# Editing a minibinder against a BRCT domain-containing protein from Blumeria

A binder for this site on a Blumeria BRCT domain-containing protein had to solve two chemical problems at once. The target's strands and loops offered greasy side chains to cover, but among them lay acidic and basic groups, which are costly to shield from water without a polar partner.

The target sequence, possibly one domain of the protein: MSVYIDNDETDKLQADGWRLLMIGVKQEGDIEQNTAKAKKFVEQAGGRVARDVSAIKGFYALFPPNKPDADHVSLFCESAGDVLEFAEEDSVVHTQQ

The starting 71-residue helical minibinder: QSKPAVVIEFLEEALRKLLKQPNPSEELIKFFNEVIEYLRSNPELKLTEDEVEFARRMFRHQVERAEAELQ

Structure prediction before any mutation:
Amino acid sequence: MSVYIDNDETDKLQADGWRLLMIGVKQEGDIEQNTAKAKKFVEQAGGRVARDVSAIKGFYALFPPNKPDADHVSLFCESAGDVLEFAEEDSVVHTQQ
Amino acid sequence: QSKPAVVIEFLEEALRKLLKQPNPSEELIKFFNEVIEYLRSNPELKLTEDEVEFARRMFRHQVERAEAELQ
């Protein structure tokens, strides 16, 4: 039984190097099933499901920092690709300003 | 301008792009309209800056995927 983590635990995990992702599923077909599949793939890739964004039917997830032999986000994207609209890291891109 | 209003403006622009396609997805059109109506009905909804960016990325990807599927 998965329990969604709250904002305080999310902050603690990010401080420990976990990566926060924005995850949206395709809004065609069985949206509830697609969302449940994506959340299952998050857990199977070693991640943890975080809160939903109900207005757009998306959710956040946290993944452990990468190791030389494990790219948890890539594993998730490969597994869930059929149901994903996008999965992008919620971090600042330091290419300018 | 409120964060729901900002998202509505971006979503309306994304919807205009979707509607220019030769056979736009009716399911995506319905989804865009449902989100617009939800946000208009909830103008006091507290959205974070990250959630506004999440919405922006979601709708951009939806339009881009629909365009790619026409190829």
């Amino acid at each position: 039984m998965s329990v969604y983590i709250d904002n305080d635990e999310t902050d603690k995990l990010q401080a420990d190097g976990w990566r926060l992702l924005m995850i949206g599923v395709k809004q065609e077909g069985d949206i509830e099933q697609n969302t449940a599949k994506a959340k299952k793939f998050v857990e199977q890739a070693g991640g943890r499901v975080a809160r939903d964004v109900s207005a757009i039917k998306g959710f956040y997830a946290l993944f452990p920092p990468n190791k030389p032999d494990a790219d948890h986000v890539s594993l998730f994207c490969e597994s869930a690709g059929d149901v994903l609209e996008f999965a992008e890291e919620d971090s600042v891109v330091h290419t300018q300003q | 301008q409120s964060k729901p209003a900002v998202v509505i403006e971006f979503l309306e622009e994304a919807l205009r792009k979707l509607l220019k396609q030769p056979n736009p997805s009716e399911e995506l059109i319905k989804f865009f309209n449902e989100v617009i109506e939800y946000l208009r009905s909830n103008p006091e909804l507290k959205l974070t800056e990250d959630e506004v960016e999440f919405a922006r990325r979601m709708f951009r990807h939806q339009v881009e995927r629909a365009e790619a599927e026409l190829q």

The binder's third helix lay across target Met22, Ile56, Tyr60 and Phe86 and met the acidic target Glu85 and Glu88. Its second helix reached target Gln27, Glu28 and Lys57. Below, target residues are labelled as such, and all others belong to the binder.

All structures and effects came from computation, and none was measured in an experiment. Each variant was built from the current lead, the best design up to that point, and compared with it.

## Phenylalanine 54 to tyrosine and histidine 61 to arginine

The predicted effect was strongly negative, and the variant had no reliable binding pose. Both positions sat in the third helix. Phe54 had nestled among target Met22, Ile23, Val53, Ile56, Phe59, Tyr60 and Phe86, while His61 had hydrogen-bonded to target Glu88. A hydroxyl may have been hard to bury in that greasy pocket, though the longer arginine could also have been responsible.

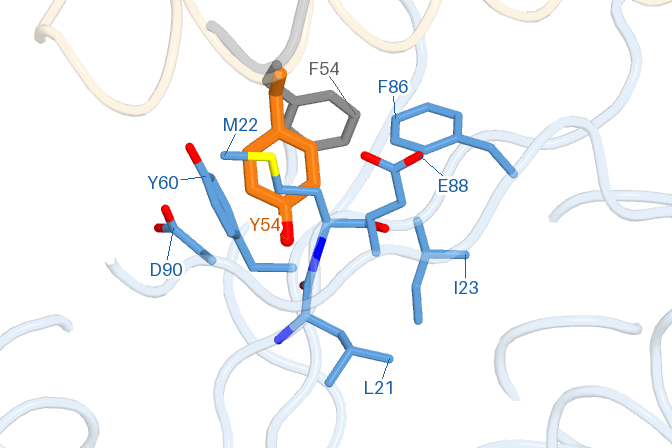
Phenylalanine 54 to tyrosine on the earlier design's pose, near target Met22, Tyr60 and Phe86, with the old side chain gray, the new one orange and target residues blue. These views use one predicted model apiece and draw its polar contacts as dashes; the text counts only contacts that most of the models share.

## Glutamate 27 to valine and glutamate 51 to leucine

This pair had a large negative predicted effect, leaving the binder's placement uncertain. Glu27, in the second helix, had hydrogen-bonded to the backbone of target Gly29. Glu51, in the third, had formed a salt bridge with target Arg51. Hydrocarbon side chains could supply neither interaction.

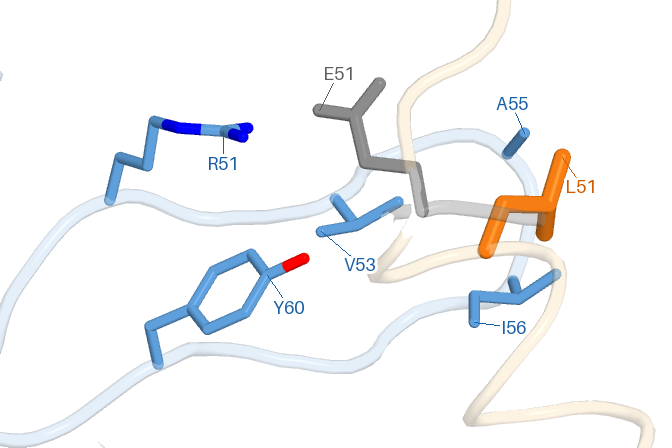
Glutamate 51 to leucine on the earlier design's pose, beside target Arg51, Val53 and Tyr60.

## Glutamate 27 to asparagine and arginine 65 to tyrosine

The prediction was sharply negative, with no dependable model of the complex. Arg65, late in the third helix, had formed salt bridges with target Glu28 and Glu85, which neutral tyrosine could not replace. Asparagine kept position 27 polar but shortened its reach toward target Gly29.

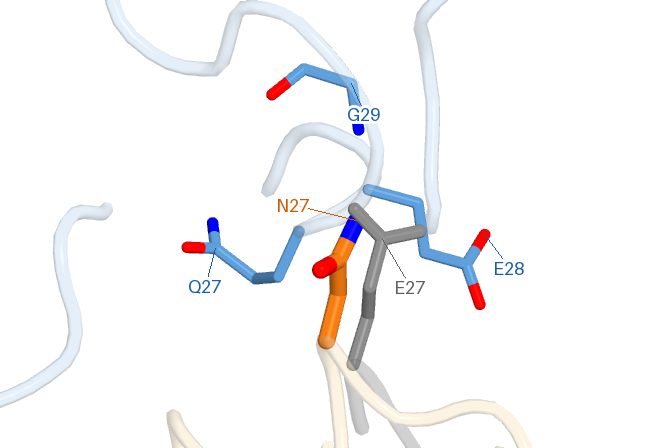
Glutamate 27 to asparagine on the earlier design's pose, next to target Gln27, Glu28 and Gly29.

## Aspartate 50 to serine and methionine 58 to tyrosine

The predicted effect was positive, and this variant became the current lead. In the third helix, Asp50 had sat near the like charge of target Asp90, whereas Ser50 hydrogen-bonded to that residue and to target Tyr60. Tyr58 kept methionine's packing on target Gly24, Glu85 and Phe86 and added a hydrogen bond to the backbone of target Val25.

Elsewhere, His61 gained hydrogen bonds to target Glu85, while Arg60 lost its salt bridge with target Glu88. Relief of repulsion and a new backbone bond plausibly both helped, but their shares could not be separated.

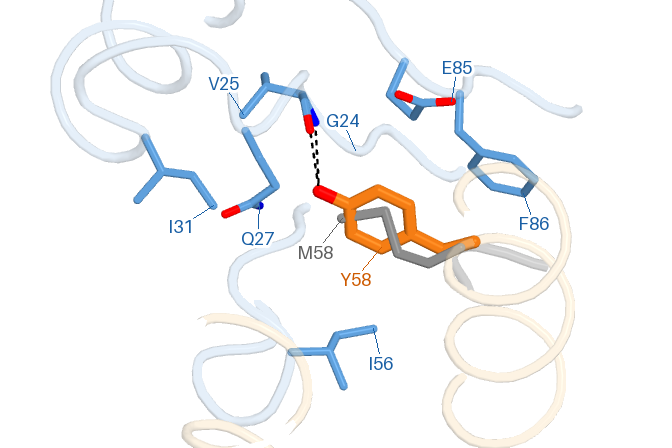
Methionine 58 to tyrosine among target Gly24, Val25, Glu85 and Phe86.

## Tyrosine 38 to phenylalanine and tyrosine 58 to asparagine

Together these edits had a strongly negative predicted effect, and no trustworthy pose emerged. Tyr38, in the second helix, had rested on target Ala55 and lost only its hydroxyl. Asn58 was probably too short both to cover target Phe86 and to reach the backbone of target Val25.

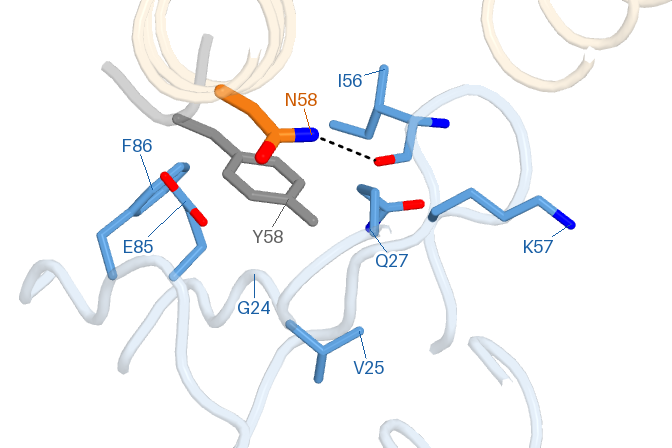
Tyrosine 58 to asparagine near target Gly24, Val25 and Phe86.

## Glutamate 27 to asparagine and tyrosine 38 to tryptophan

The computed effect was negative by a wide margin, and the binder could not be placed with confidence. In the current lead, Glu27 had only grazed the target's Gln27 to Gly29 loop. Tryptophan may have been too bulky against target Ala55, but the modest contacts of these positions did not establish a cause.

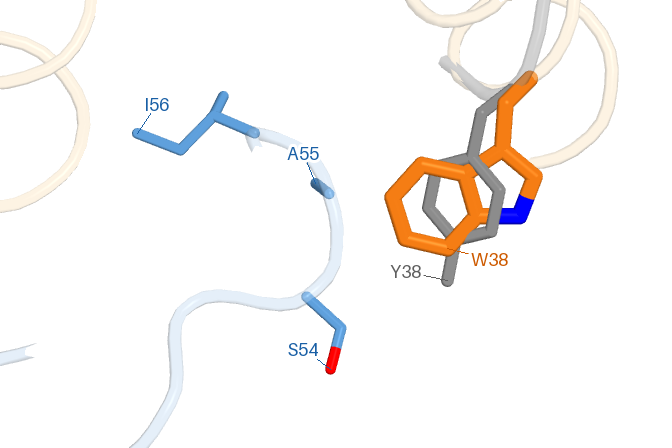
Tyrosine 38 to tryptophan on the earlier design's pose, by target Ser54, Ala55 and Ile56.

## Glutamate 27 to lysine and leucine 45 to serine

A large negative effect was predicted, without a credible pose. Lysine might have been expected to suit target Glu28, but both original residues had made only glancing contact, Leu45 from a loop near target Ala55. The interface did not explain the loss; the polar serine may have weakened the binder's own fold.

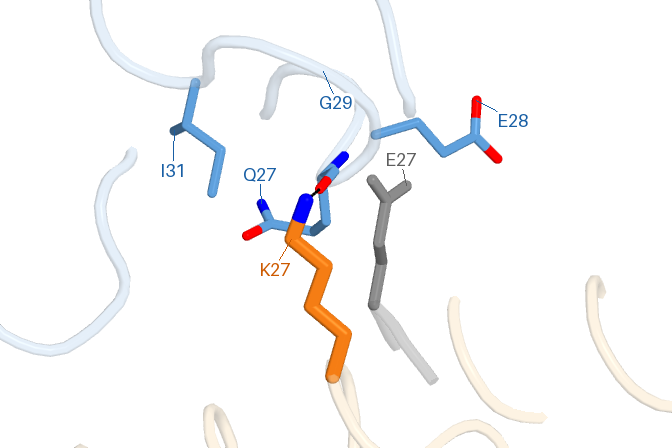
Glutamate 27 to lysine beside target Gln27, Glu28 and Gly29.

## Phenylalanine 31 to tyrosine and leucine 39 to valine

These second-helix edits had a positive predicted effect and were carried into a new current lead. Phe31 had packed on target Gln27, Ile31 and Lys57. Tyr31 lay against target Gln27 and Ile56 and hydrogen-bonded to the latter's backbone, apparently giving its hydroxyl a ready partner. Leu39 had brushed target Ala55, while Val39 made no lasting contact.

Nearby, Glu34 gained a salt bridge with target Lys57, and Ser25 hydrogen-bonded to target Glu28. The benefit could not be assigned to either edit alone.

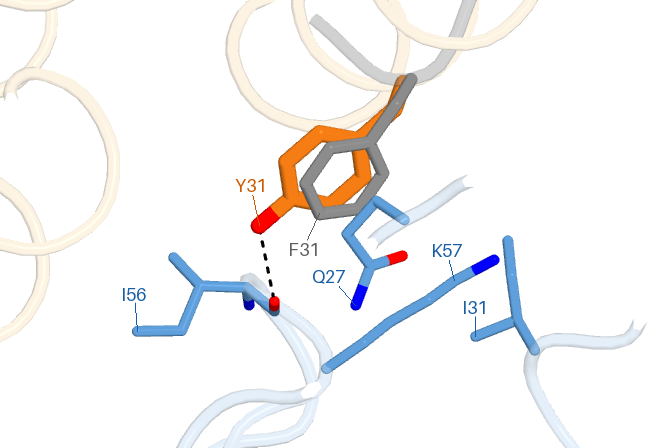
Phenylalanine 31 to tyrosine near target Gln27, Ile56 and Lys57.

## Tyrosine 31 to threonine and alanine 55 to leucine

Here the predicted effect was heavily negative, and the pose was unreliable. Tyr31 and the third helix's Ala55 had both touched target Ile56. Threonine probably fell short of the surface that the ring had covered, while leucine may have crowded a space suited to a methyl group.

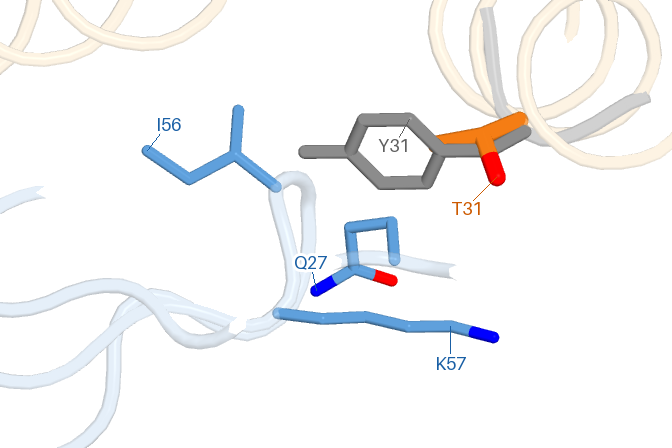
Tyrosine 31 to threonine on the earlier design's pose, near target Gln27, Ile56 and Lys57.

## Serine 50 to glycine and arginine 57 to tyrosine

The outcome was a strongly negative prediction with no convincing pose. Glycine removed the hydroxyl that had bonded to target Tyr60 and Asp90, and it also tends to loosen helices. Arg57, in the third helix, had lain on target Phe86 and paired with target Glu88. Tyrosine could offer packing but no positive charge.

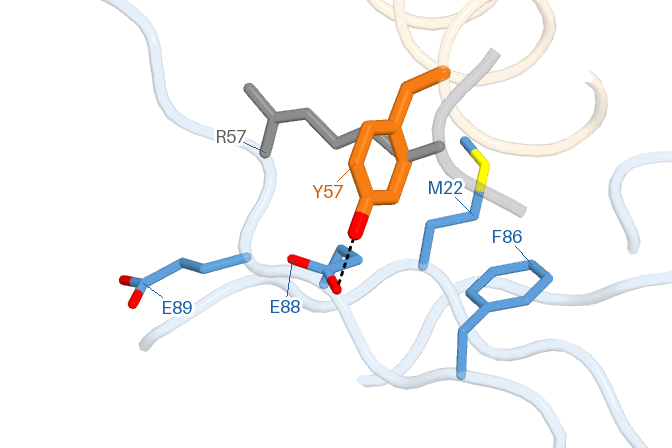
Arginine 57 to tyrosine by target Met22, Phe86 and Glu88.

## Arginine 57 to asparagine and tyrosine 58 to alanine

Shortening these neighbours had a large negative predicted effect and left the complex poorly defined. Asparagine could not preserve the salt bridge to target Glu88. Alanine gave up the ring that had covered target Phe86 and the hydroxyl that had served target Val25 and Gln27, probably leaving a gap.

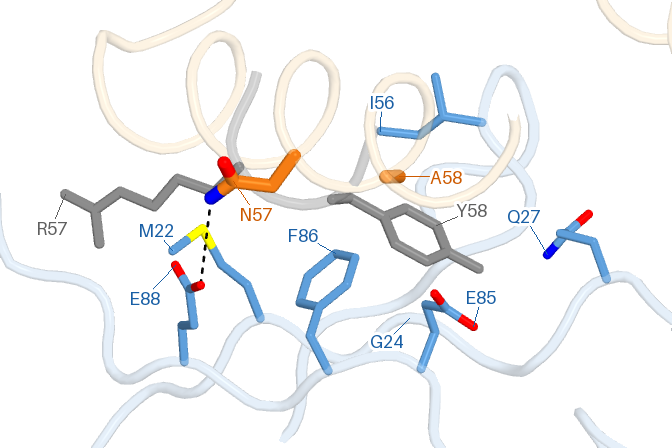
Tyrosine 58 to alanine and arginine 57 to asparagine, near target Gly24, Phe86 and Glu88.

## Glutamate 51 to methionine and arginine 65 to threonine

The modelled effect was steeply negative, with no secure placement of the binder. Glu51 had paired with target Arg51, and Arg65 with target Glu28 and Glu85. Neutral replacements removed charges near both ends of the third helix, which may have helped hold it in register.

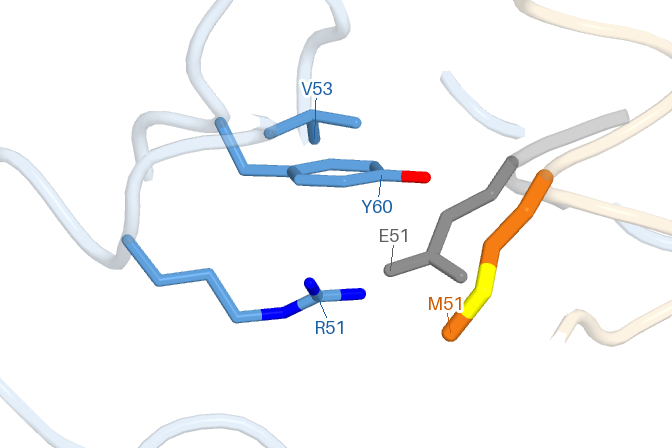
Glutamate 51 to methionine on the earlier design's pose, beside target Arg51, Val53 and Tyr60.

## Leucine 28 to lysine and glutamate 51 to isoleucine

For this variant the predicted effect was strongly negative, and the pose remained in doubt. Leu28, in the second helix, had packed on target Gln27 and Glu28, and lysine exchanged that compact hydrocarbon for a flexible, charged chain. Isoleucine, like leucine and methionine before it, could not pair with target Arg51.

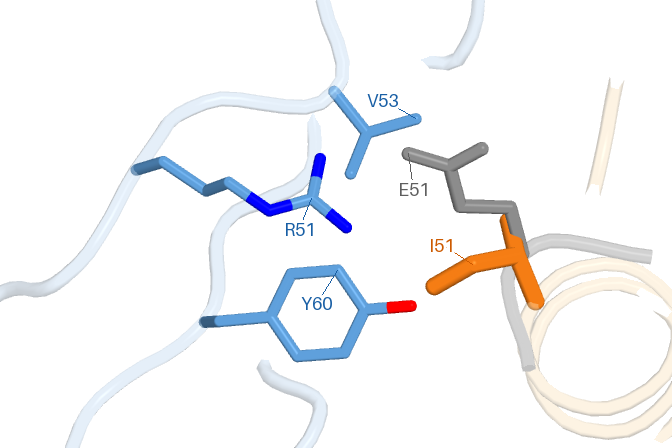
Glutamate 51 to isoleucine on the earlier design's pose, with target Arg51, Val53 and Tyr60.

## Tyrosine 31 to leucine and glutamine 62 to methionine

The predicted effect was roughly neutral, so the current lead stayed. Leu31 lacked the hydrogen bond to target Ile56 but packed on target Gln27 and Lys57. Met62, in the third helix, kept glutamine's contact with target Glu85 and added one with target Gln27. Tyrosine's bond therefore seemed dispensable, although gains and losses may have cancelled.

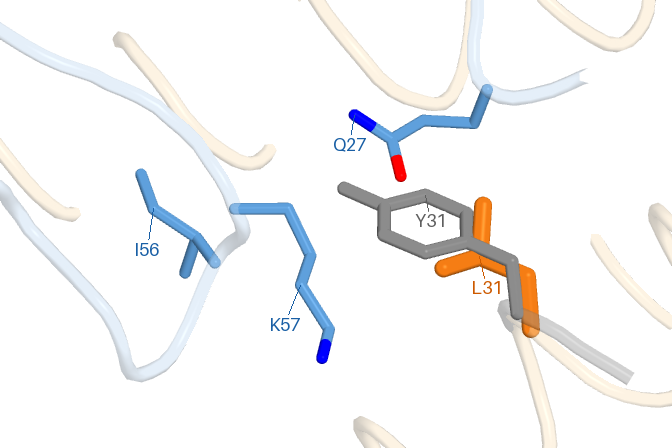
Tyrosine 31 to leucine near target Gln27, Ile56 and Lys57.

## Leucine 11 to alanine and glutamine 62 to isoleucine

A positive effect was predicted, and both edits entered the current lead. Position 11, in the first helix, had no persistent target contact before or after, and Ile62 packed on target Glu85 as glutamine had. Tyr31 added packing on target Lys57 and Tyr38 on target Ser54. However, His61 lost its bonds to target Glu85, and Glu27 came near the like charge of target Glu28. These mixed changes did not clearly explain the gain.

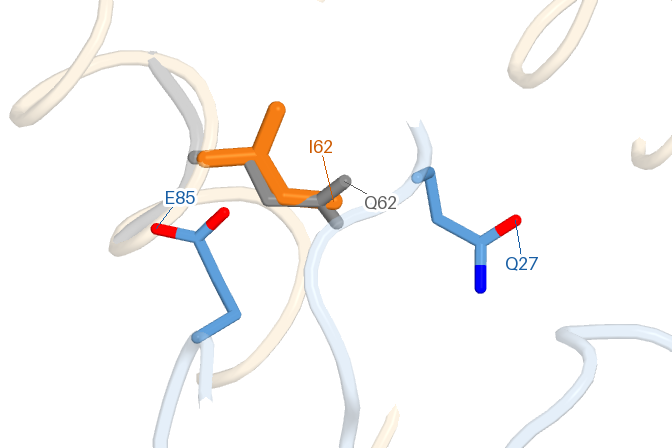
Glutamine 62 to isoleucine beside target Gln27 and Glu85.

## Glutamate 51 to arginine and phenylalanine 54 to methionine

The predicted effect was strongly negative. Arg51 still packed on target Val53 and Tyr60, but it faced target Arg51 with a like charge where there had been a salt bridge. Met54 touched the same pocket residues as phenylalanine, and Arg57 lost its packing on target Phe86. Repulsion was a likely contributor, though flexible methionine may also have filled the pocket less well than a ring.

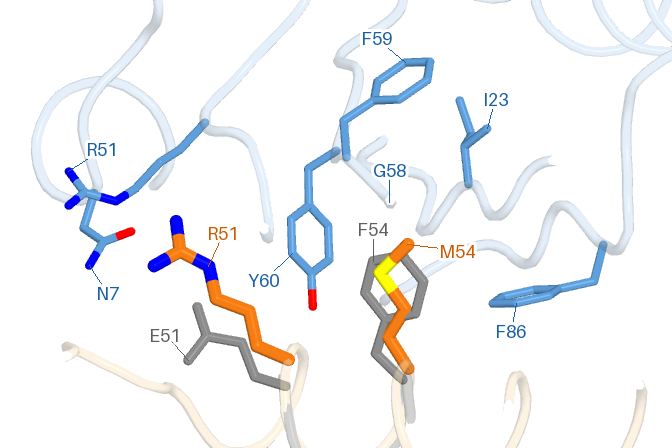
Phenylalanine 54 to methionine and glutamate 51 to arginine, near target Ile23, Arg51, Tyr60 and Phe86.

## The best design and what the target wants

The best design came from the variant with leucine 11 to alanine and glutamine 62 to isoleucine, and it inherited Tyr31, Val39, Ser50 and Tyr58. Its interface was confidently modelled, and its predicted advantage over the start was large.

Its sequence: QSKPAVVIEFAEEALRKLLKQPNPSEELIKYFNEVIEYVRSNPELKLTESEVEFARRYFRHIVERAEAELQ

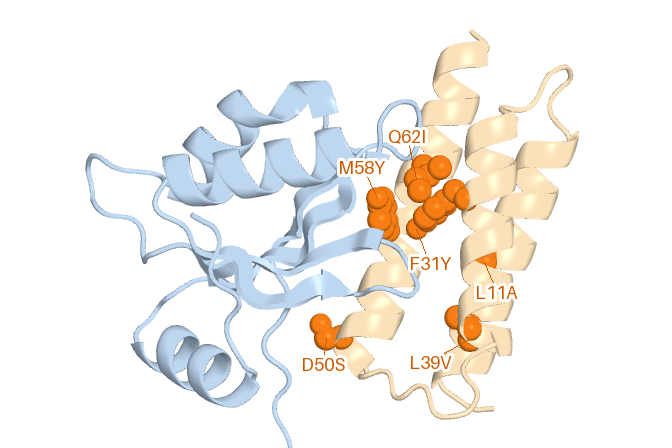
The whole final complex, with the target pale blue, the binder pale orange and side chains that differ from the start as orange spheres.

Because edits always came in pairs, each single-position preference was an inference. The predictions favored a third helix with Phe54 in the hydrophobic pocket, a small Ala55 against target Ile56, and Tyr58 covering target Phe86 while bonding to the backbone of target Val25. Around that core they favored complementary polar groups: Glu51 for target Arg51, Arg57 and His61 for target Glu88, Arg65 for target Glu28 and Glu85, and a neutral Ser50 beside target Asp90. Position 31 suited a sizeable aromatic or aliphatic side chain, and position 62 accepted hydrophobic ones.

The predictions disfavored variants that removed those salt bridges, put a positive charge opposite target Arg51, replaced Phe54, or placed small residues at 31 or 58. Variants altering Glu27 or Tyr38 also fared poorly, for less evident reasons.